# Side-chain swaps in a nanobody against a DUF1987 protein

The target was a DUF1987 domain-containing protein from Bacteroidota.

Target sequence: MSDLKTSEKLVIEPTFTTPEIIFDPSNNRFFIGGNSYPENSLKFYSPVLAWLEQFVQRHTPRPEPLVLEVKLEYFNTSTAKVLLDLFRHFEALHEKGQPVQIRWVYLQEDTEMEDAGLDYQAAVKVPFELVPINDPEA

Starting nanobody, numbered sequentially: QVQLVESGGGLVQPGGSLRLSCVDSRSISSVYISNWYRQAPGKERELVAALNKRRRTYYADSVKGRFTISRDNAKNTVYLQMRDLKPEDTAVYYCNLLRPILDDDNPWGQGTQVTVSS

Predicted complex (target, then binder):
């Protein structure tokens, strides 16, 4: 019974103002990307956080690292608070024995996004890698 | 106090043009995304145009080819140029300027009414 729920995935298609979210344990794919400035962040993120809470409760640790990739072009302050809460769920997985890494992917010229990544890196208790990339549309 | 003011709305016949302006009391040079939304009575607010700091644009399908978003940092102003206006464009138009991840003080203004009718 619990194995069926831990194999369920969460997929949210992107809009211009809300990110793509893929949490897919069966394929070991955890991804957030795009923009995040919903008018009602609680409404948008509540099902995401609820999914993560259930996933953490049911997850059986495995030796393969669980890697969360975050590739946001913009996010607002309410998203910033939610991201920290979201990262706390991945910390909880790590505390249960699951190897976890977070990858913060950002355009190398975007110093504000780099600074945000450094702040999260200092605040979270799991490996947190800053990954600068070139602008694919330059 | 941060203040954001939309202006340039009015009554116009179908096929007409208007240019909306959005002026912020703070500098807009740090704005990541400039947005224009609209809200018709009894409907949800919808994003109609956006411009990021790298000058890439978004337009809703209903306004593509008719609306143009732009900004002038020297005048501290974001514009929405609307052409070939249709009755369906009747709404209150709001701008919303998004800054980096600081304490989020990205207020909504009172908006500016656009009415398209013969």
């Amino acid at each position: 019974m619990s194995d069926l729920k831990t194999s369920e995935k969460l997929v949210i298609e992107p809009t211009f103002t809300t990110p793509e979210i893929i949490f897919d344990p069966s394929n070991n794919r955890f991804f957030i990307g795009g923009n995040s400035y919903p008018e009602n962040s609680l409404k948008f993120y509540s099902p995401v956080l609820a999914w993560l809470e259930q996933f953490v409760q049911r997850h059986t640790p495995r030796p393969e690292p669980l890697v969360l990739e975050v590739k946001l072009e913009y996010f607002n302050t309410s998203t910033a608070k939610v991201l920290l809460d979201l990262f706390r769920h991945f910390e909880a997985l790590h505390e249960k024995g699951q190897p976890v890494q977070i990858r913060w992917v950002y355009l190398q010229e975007d110093t504000e996004m780099e600074d945000a990544g450094l702040d999260y890196q200092a605040a979270v208790k799991v490996p947190f890698e800053l990954v600068p990339i070139n602008d694919p549309e330059a | 106090q941060v203040q954001l003011v939309e202006s340039g709305g009015g009554l116009v016949q179908p096929g007409g043009s208007l240019r909306l302006s959005c002026v912020d009391s703070r500098s807009i040079s740090s704005v990541y995304i400039s947005n224009w939304y609209r809200q018709a009575p009894g409907k949800e607010r919808e994003l109609v145009a956006a411009l990021n700091k790298r000058r890439r644009t978004y337009y809703a399908d209903s306004v593509k080819g008719r609306f143009t978003i732009s900004r002038d940092n020297a005048k501290n102003t974001v514009y929405l140029q609307m052409r070939d206006l249709k009755p369906e464009d009747t709404a209150v138009y709001y701008c919303n300027l998004l800054r980096p991840i600081l304490d989020d003080d990205n207020p909504w203004g009172q908006g500016t009414q656009v009415t398209v009718s013969s």

Every structure and outcome here was computed, and none was measured.

## Tyr58 to Val, Pro100 to Thr, Asp104 to Pro

With Tyr58 to Val, Pro100 to Thr and Asp104 to Pro, the binder was predicted to bind less avidly than the starting baseline. Tyr58 had rested against target Phe16 and Pro100 against target Glu112, while Asp104 had only grazed target Asn76 and Thr77. The design could not be placed reliably, so the cause stayed unresolved.

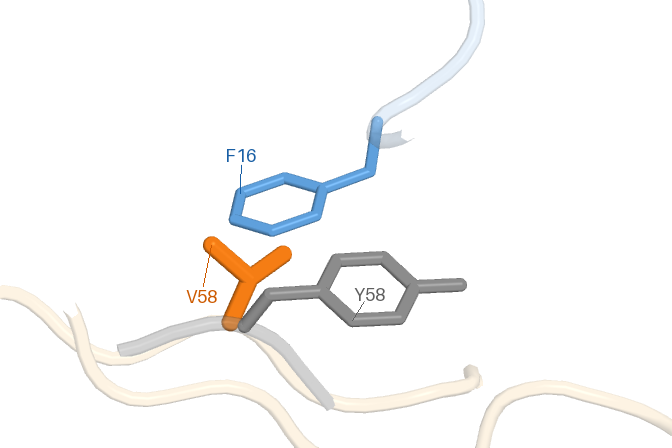
Tyr58 to Val laid onto the earlier pose near target Phe16, with the old side chain gray, the new one orange and the target blue. Only one of the repeated predictions is pictured each time, with dashes for its possible hydrogen bonds; a bond that most other predictions lack is treated as absent in the text.

## Asn35 to Thr, Arg99 to Gln, Ile101 to Ala

The design with Asn35 to Thr, Arg99 to Gln and Ile101 to Ala gave a predicted affinity loss. Binder Asn35 had hydrogen-bonded to target Tyr37, Arg99 had made a backbone hydrogen bond to target Tyr74, and Ile101 had packed against target Phe75 and Asn76. Alanine may have removed useful nonpolar surface, but no dependable pose emerged. The baseline stood.

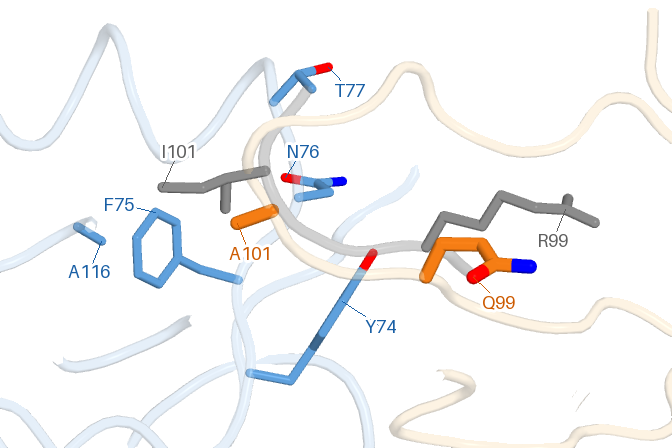
Ile101 to Ala and Arg99 to Gln, with target Tyr74, Phe75 and Asn76.

## Tyr32 to Arg, Pro100 to Lys

With Tyr32 to Arg and Pro100 to Lys, predicted affinity rose, and this became the baseline. In CDR1, Tyr32 had packed against target Tyr74 and hydrogen-bonded to target Asp110. Arginine kept the packing, formed salt bridges with target Asp110 and Glu112, and bonded to the backbone of target Glu73. A long cation plausibly suited this acidic patch.

In CDR3, Lys100 retained proline's contact with target Glu112 and took over Arg99's backbone bond to target Tyr74. Binder Ile101 gained contacts with target Glu112 and Met113. Either swap could have supplied the benefit.

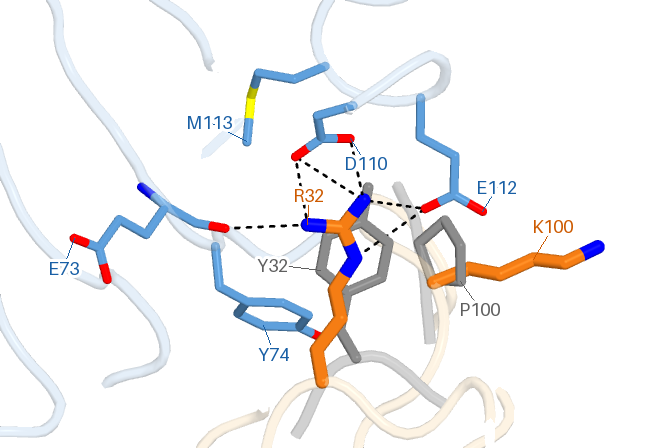
Tyr32 to Arg and Pro100 to Lys, with target Glu73, Tyr74, Asp110 and Glu112.

## Ile33 to Asn, Asn52 to Tyr

With Ile33 to Asn and Asn52 to Tyr, the binder was expected to bind far less avidly. Ile33 had lain against target Tyr37 and Tyr74. Asparagine touched and hydrogen-bonded to the first but lost the second, suggesting that these rings favored a nonpolar partner. Binder position 52 only brushed target Phe16 and Glu73 before and after, though its added bulk could also have mattered.

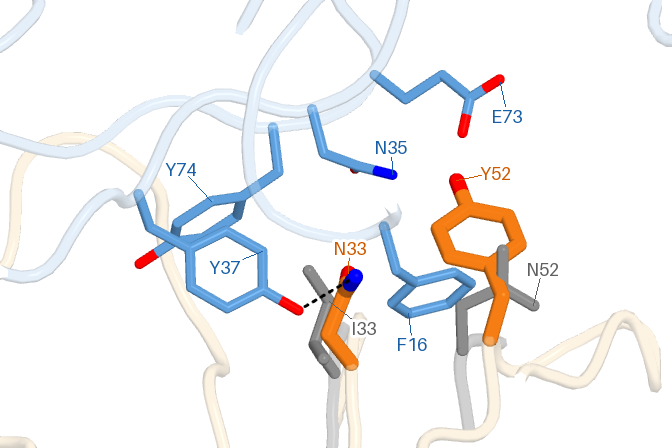
Ile33 to Asn and Asn52 to Tyr, with target Phe16, Tyr37, Glu73 and Tyr74.

## Asn35 to Asp, Leu102 to Arg

Asn35 to Asp with Leu102 to Arg gave roughly predicted affinity parity and was not kept. Aspartate preserved the hydrogen bond and packing with target Tyr37. Arg102 kept leucine's contacts with target Phe75 and Thr77, reached target Ala80 and Ala116, and formed a salt bridge with target Asp119. Binder Arg45 lost its bridge to target Glu39, so gains and losses may have cancelled.

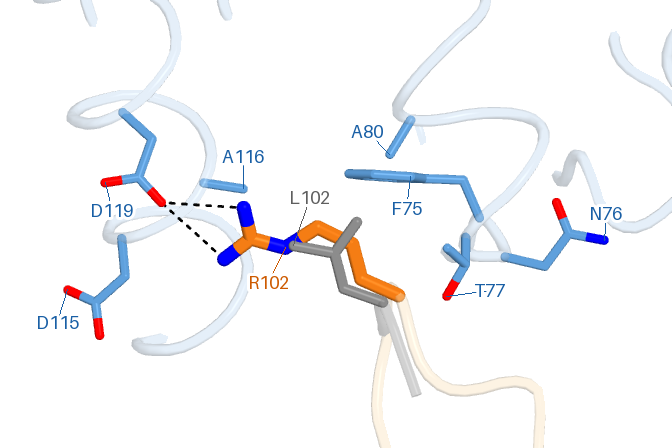
Leu102 to Arg, with target Phe75, Ala80, Ala116 and Asp119.

## Arg32 to Phe, Ile101 to Val

With Arg32 to Phe and Ile101 to Val, predicted affinity fell sharply. No trustworthy pose was obtained. Phenylalanine had no charge to offer target Asp110 and Glu112, and valine shortened a side chain that had touched target Tyr74, Phe75, Glu112 and Met113. Both were plausible costs.

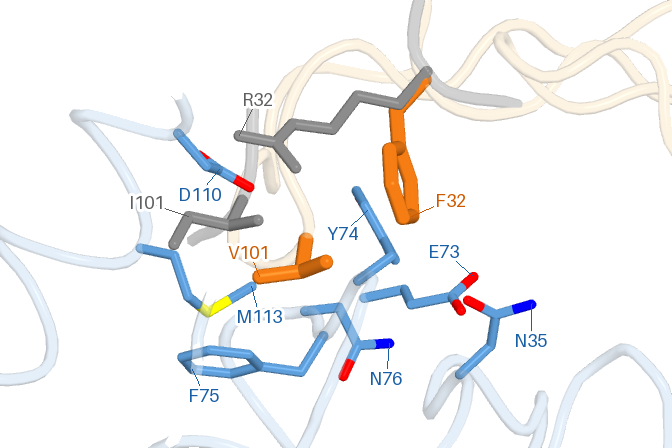
Arg32 to Phe and Ile101 to Val laid onto the earlier pose, with target Tyr74, Phe75, Asp110 and Met113.

## Tyr58 to Gly, Leu102 to Gly

With Tyr58 to Gly and Leu102 to Gly, the binder was predicted to bind more avidly, and both swaps entered the baseline. Gly58 gave up most contact with target Phe16. Gly102 lost leucine's packing against target Phe75 but kept its backbone hydrogen bonds to that residue and target Thr77. Binder Asp104 gained a bond to the Thr77 backbone, while Lys100 came away from target Glu112. Glycine perhaps let CDR3 settle more comfortably, although the swaps were not separated.

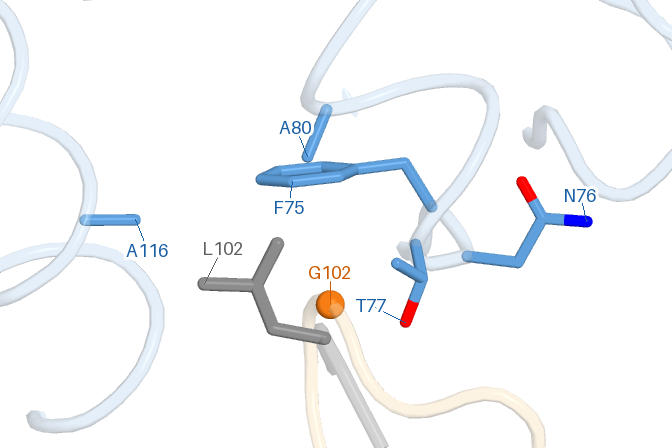
Leu102 to Gly, with target Phe75, Asn76 and Thr77.

## Leu98 to Ile, Arg99 to Lys

The design with Leu98 to Ile and Arg99 to Lys showed a predicted affinity loss. Ile98 still met target Tyr37 and Tyr74, and position 99 remained marginal beside target Glu112. However, binder Lys100 lost its backbone bond to target Tyr74. Isoleucine's branch near the main chain may have shifted the loop.

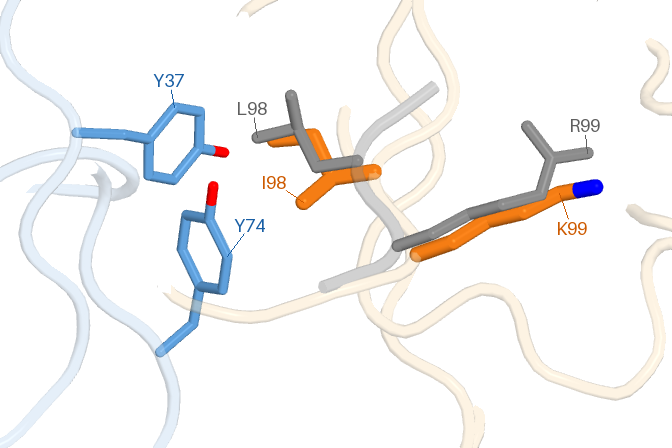
Leu98 to Ile and Arg99 to Lys, with target Tyr37 and Tyr74.

## Leu98 to Val, Asp103 to Leu

With Leu98 to Val and Asp103 to Leu, computed affinity fell. Valine reached target Tyr74 but no longer target Tyr37, and so was probably too short. Position 103 stayed peripheral. Binder Asn35 also stopped packing against target Tyr37, Arg45 lost its bridge to target Glu39, and the Lys100 backbone bond disappeared again.

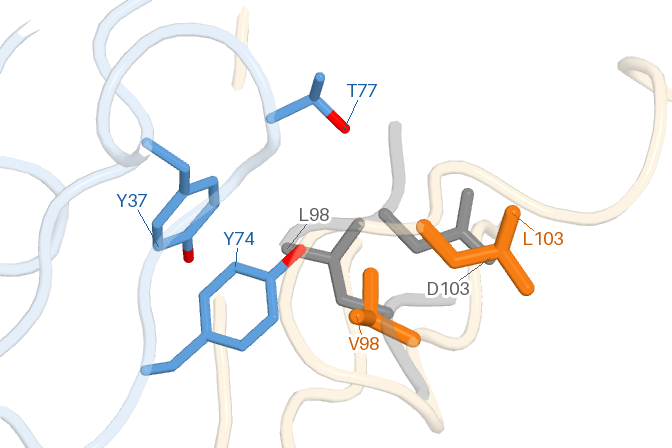
Leu98 to Val and Asp103 to Leu, with target Tyr37, Tyr74 and Thr77.

## Gly58 to Lys, Asp104 to Leu

With Gly58 to Lys and Asp104 to Leu, the binder was expected to bind less avidly. Binder Lys58 and Leu47 both gained packing against target Phe16. Leu104 kept the packing and its own backbone bond with target Thr77, but could not reproduce aspartate's side-chain bond to that residue's backbone. That loss may have outweighed the gains, which included a new main-chain bond from binder Asp103 to target Thr77.

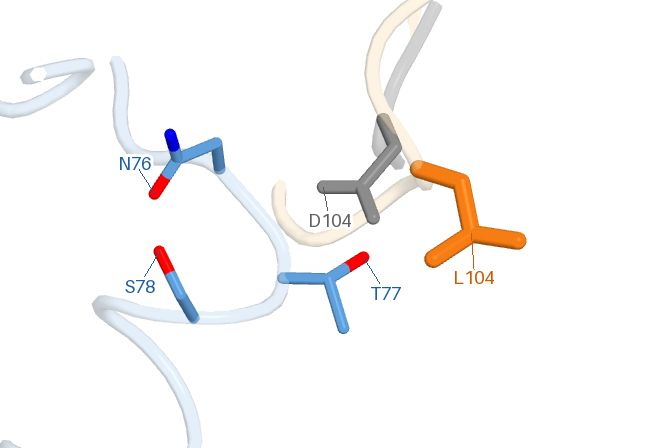
Asp104 to Leu, with target Asn76, Thr77 and Ser78.

## Arg32 to Phe, Arg54 to Ser

Arg32 to Phe with Arg54 to Ser gave a large predicted affinity loss. Phe32 retained only the packing against target Tyr74. In CDR2, Arg54 had formed salt bridges with target Glu73, Asp135 and Glu137, whereas serine made no lasting contact. Binder Arg56 also lost its bridge to target Glu137. Removing cations from two acidic patches at once was the likely cause.

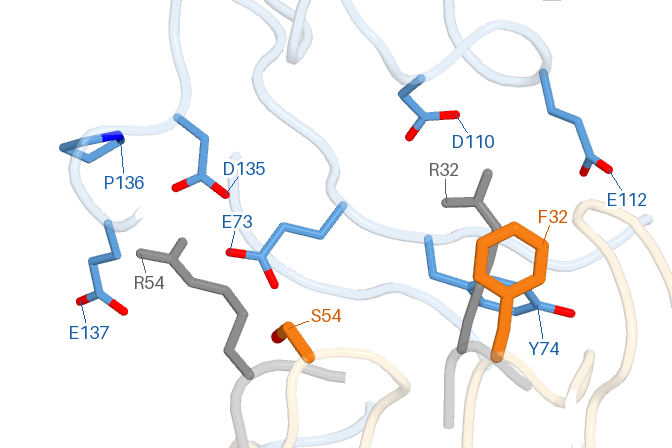
Arg32 to Phe and Arg54 to Ser, with target Glu73, Asp110, Glu112, Asp135 and Glu137.

## Leu98 to Phe, Gly102 to Thr

With Leu98 to Phe and Gly102 to Thr, modelled affinity dropped steeply. Phe98 still met target Tyr37 and Tyr74, and Thr102 kept the backbone bonds while adding packing along target Phe75, Asn76 and Thr77. Yet binder Arg45 and Arg56 lost their salt bridges, and Lys100 its backbone bond. The extra bulk may have disturbed how the binder sat.

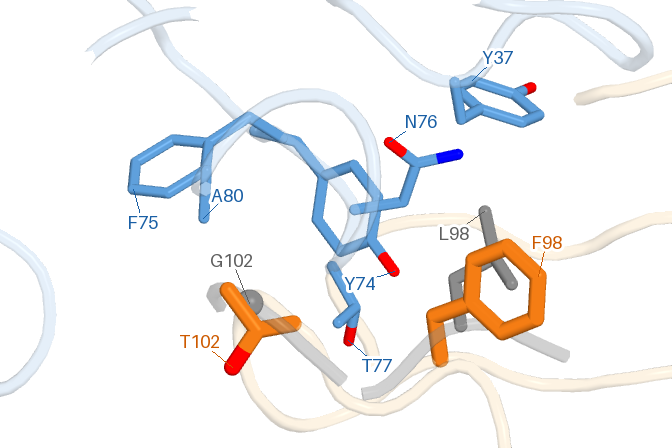
Leu98 to Phe and Gly102 to Thr, with target Tyr37, Tyr74, Phe75 and Thr77.

## Thr57 to Arg, Leu98 to Gly

With Thr57 to Arg and Leu98 to Gly, the binder was predicted to bind much less avidly. Position 57 only skimmed target Phe16 in either form. Gly98 lost target Tyr37 and scarcely reached target Tyr74, probably leaving a gap beside the rings. The binder's Arg56 bridge and Lys100 backbone bond also went, and new hydrogen bonds from its Asn52 and Asn106 did not compensate.

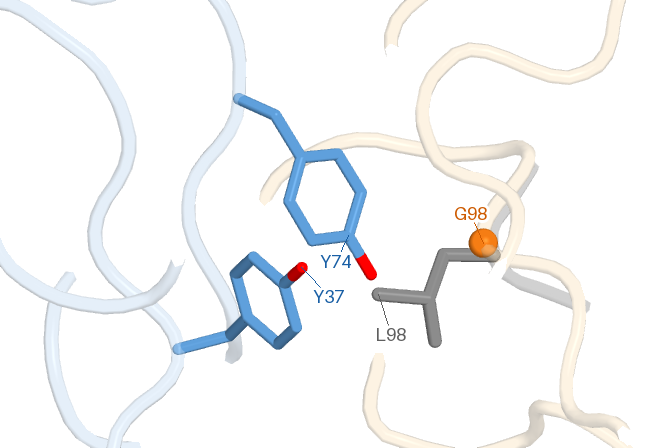
Leu98 to Gly, with target Tyr37 and Tyr74.

## Lys100 to Arg, Ile101 to Leu

The design with Lys100 to Arg and Ile101 to Leu came out near parity in predicted affinity, so the baseline stood. Leucine reproduced isoleucine's contacts. Arg100 kept the backbone bond to target Tyr74 and added packing and a salt bridge with target Glu112, while binder Arg56 lost its bridge. That glutamate, already paired with binder Arg32, perhaps gained little from another cation.

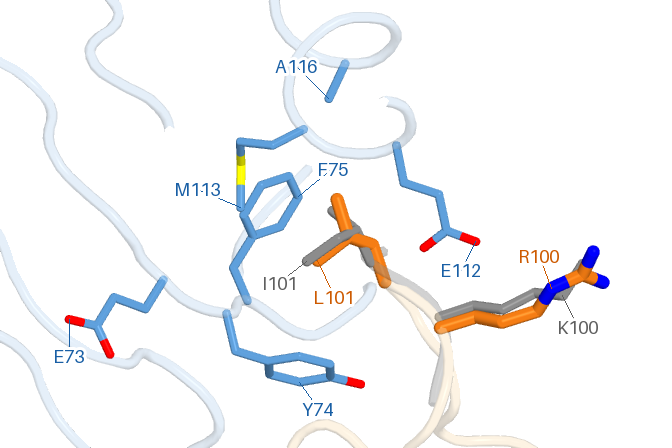
Lys100 to Arg and Ile101 to Leu, with target Tyr74, Phe75, Glu112 and Met113.

## Arg32 to Lys, Asn35 to Ser

With Arg32 to Lys and Asn35 to Ser, predicted affinity fell a long way. Lysine kept arginine's contacts except the bridge to target Glu112, and serine lost both the hydrogen bond and the packing with target Tyr37. Binder Ile101 stopped packing against target Tyr74 and Glu112, and Arg45 lost its bridge. Arginine's broad charged group may have mattered, but shortening position 35 was an equally plausible cause.

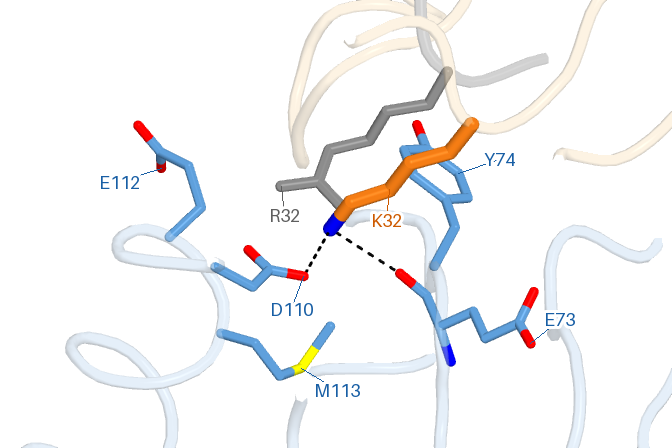
Arg32 to Lys, with target Glu73, Tyr74, Asp110 and Glu112.

## Lys100 to Gln, Ile101 to Pro

With Lys100 to Gln and Ile101 to Pro, the binder was expected to bind much as before, and neither swap was kept. Gln100 traded the backbone bond to target Tyr74 for packing and a hydrogen bond with target Glu112. Pro101 lost isoleucine's backbone bond and its contact with target Tyr74, but still covered target Phe75, Glu112 and Met113. Binder Asn106 gained a bond to target Tyr74, possibly offsetting the losses.

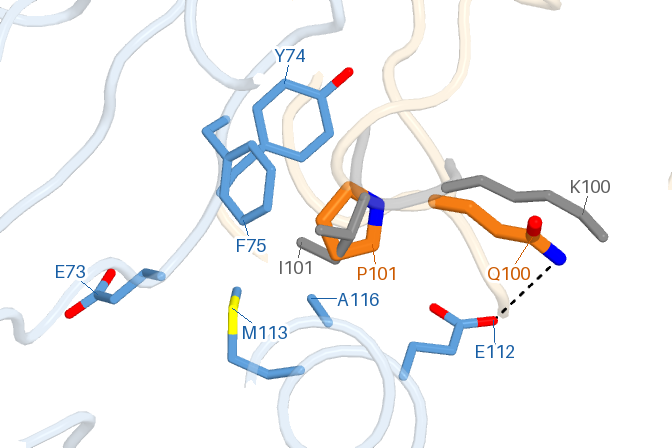
Lys100 to Gln and Ile101 to Pro, with target Tyr74, Phe75, Glu112 and Met113.

## Arg56 to His, Asp103 to Asn, Asn106 to Ser

Arg56 to His, Asp103 to Asn and Asn106 to Ser together gave a predicted affinity gain and were kept. His56 replaced the salt bridge to target Glu137 with a hydrogen bond. Asn103 only grazed target Thr77, position 106 had no persistent contact before or after, and binder Arg32 lost its bond to the backbone of target Glu73. These contacts did not explain the gain, though removing Asp103's charge near an acidic target might have helped.

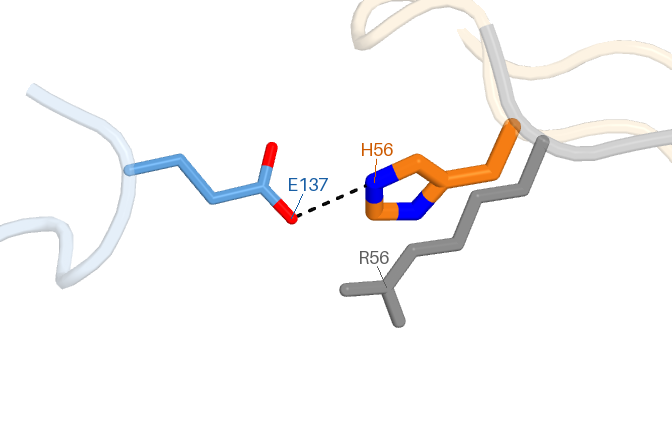
Arg56 to His, with target Glu137.

## The final design and what the predictions favored

That last design was the best overall, with predicted binding far better than the start and a confidently modelled interface. It carried Tyr32 to Arg, Arg56 to His, Tyr58 to Gly, Pro100 to Lys, Leu102 to Gly, Asp103 to Asn and Asn106 to Ser.

Final sequence: QVQLVESGGGLVQPGGSLRLSCVDSRSISSVRISNWYRQAPGKERELVAALNKRRHTGYADSVKGRFTISRDNAKNTVYLQMRDLKPEDTAVYYCNLLRKIGNDDSPWGQGTQVTVSS

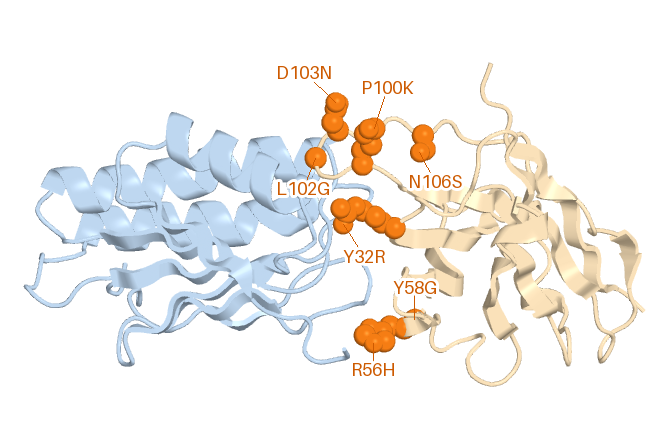
The final complex, target pale blue and binder pale orange, with side chains that differ from the start as orange spheres.

Because swaps always came in groups, each positional preference remained an inference. The predictions favored aliphatic side chains, binder Ile33 and Leu98, against target Tyr37 and Tyr74, with a hydrogen-bonding Asn or Asp at binder position 35. Around these they favored arginines facing the acidic patches: binder Arg32 at target Asp110 and Glu112, and binder Arg54 at target Glu73, Asp135 and Glu137.

In CDR3 they favored a nonpolar residue at 101 over target Phe75 and Met113, Gly102 pairing its backbone with target Phe75, and Asp104 beside target Thr77. Binder position 100 tolerated Lys, Arg or Gln, position 101 tolerated Ile, Leu or Pro, and position 58 needed no side chain.

The changes to avoid were replacing binder Leu98, Arg32 or Arg54, making position 33 polar, putting Ser or Thr at 35, trimming 101 to Ala or Val, and making 104 nonpolar. Added contacts alone were no reliable guide to better predicted binding.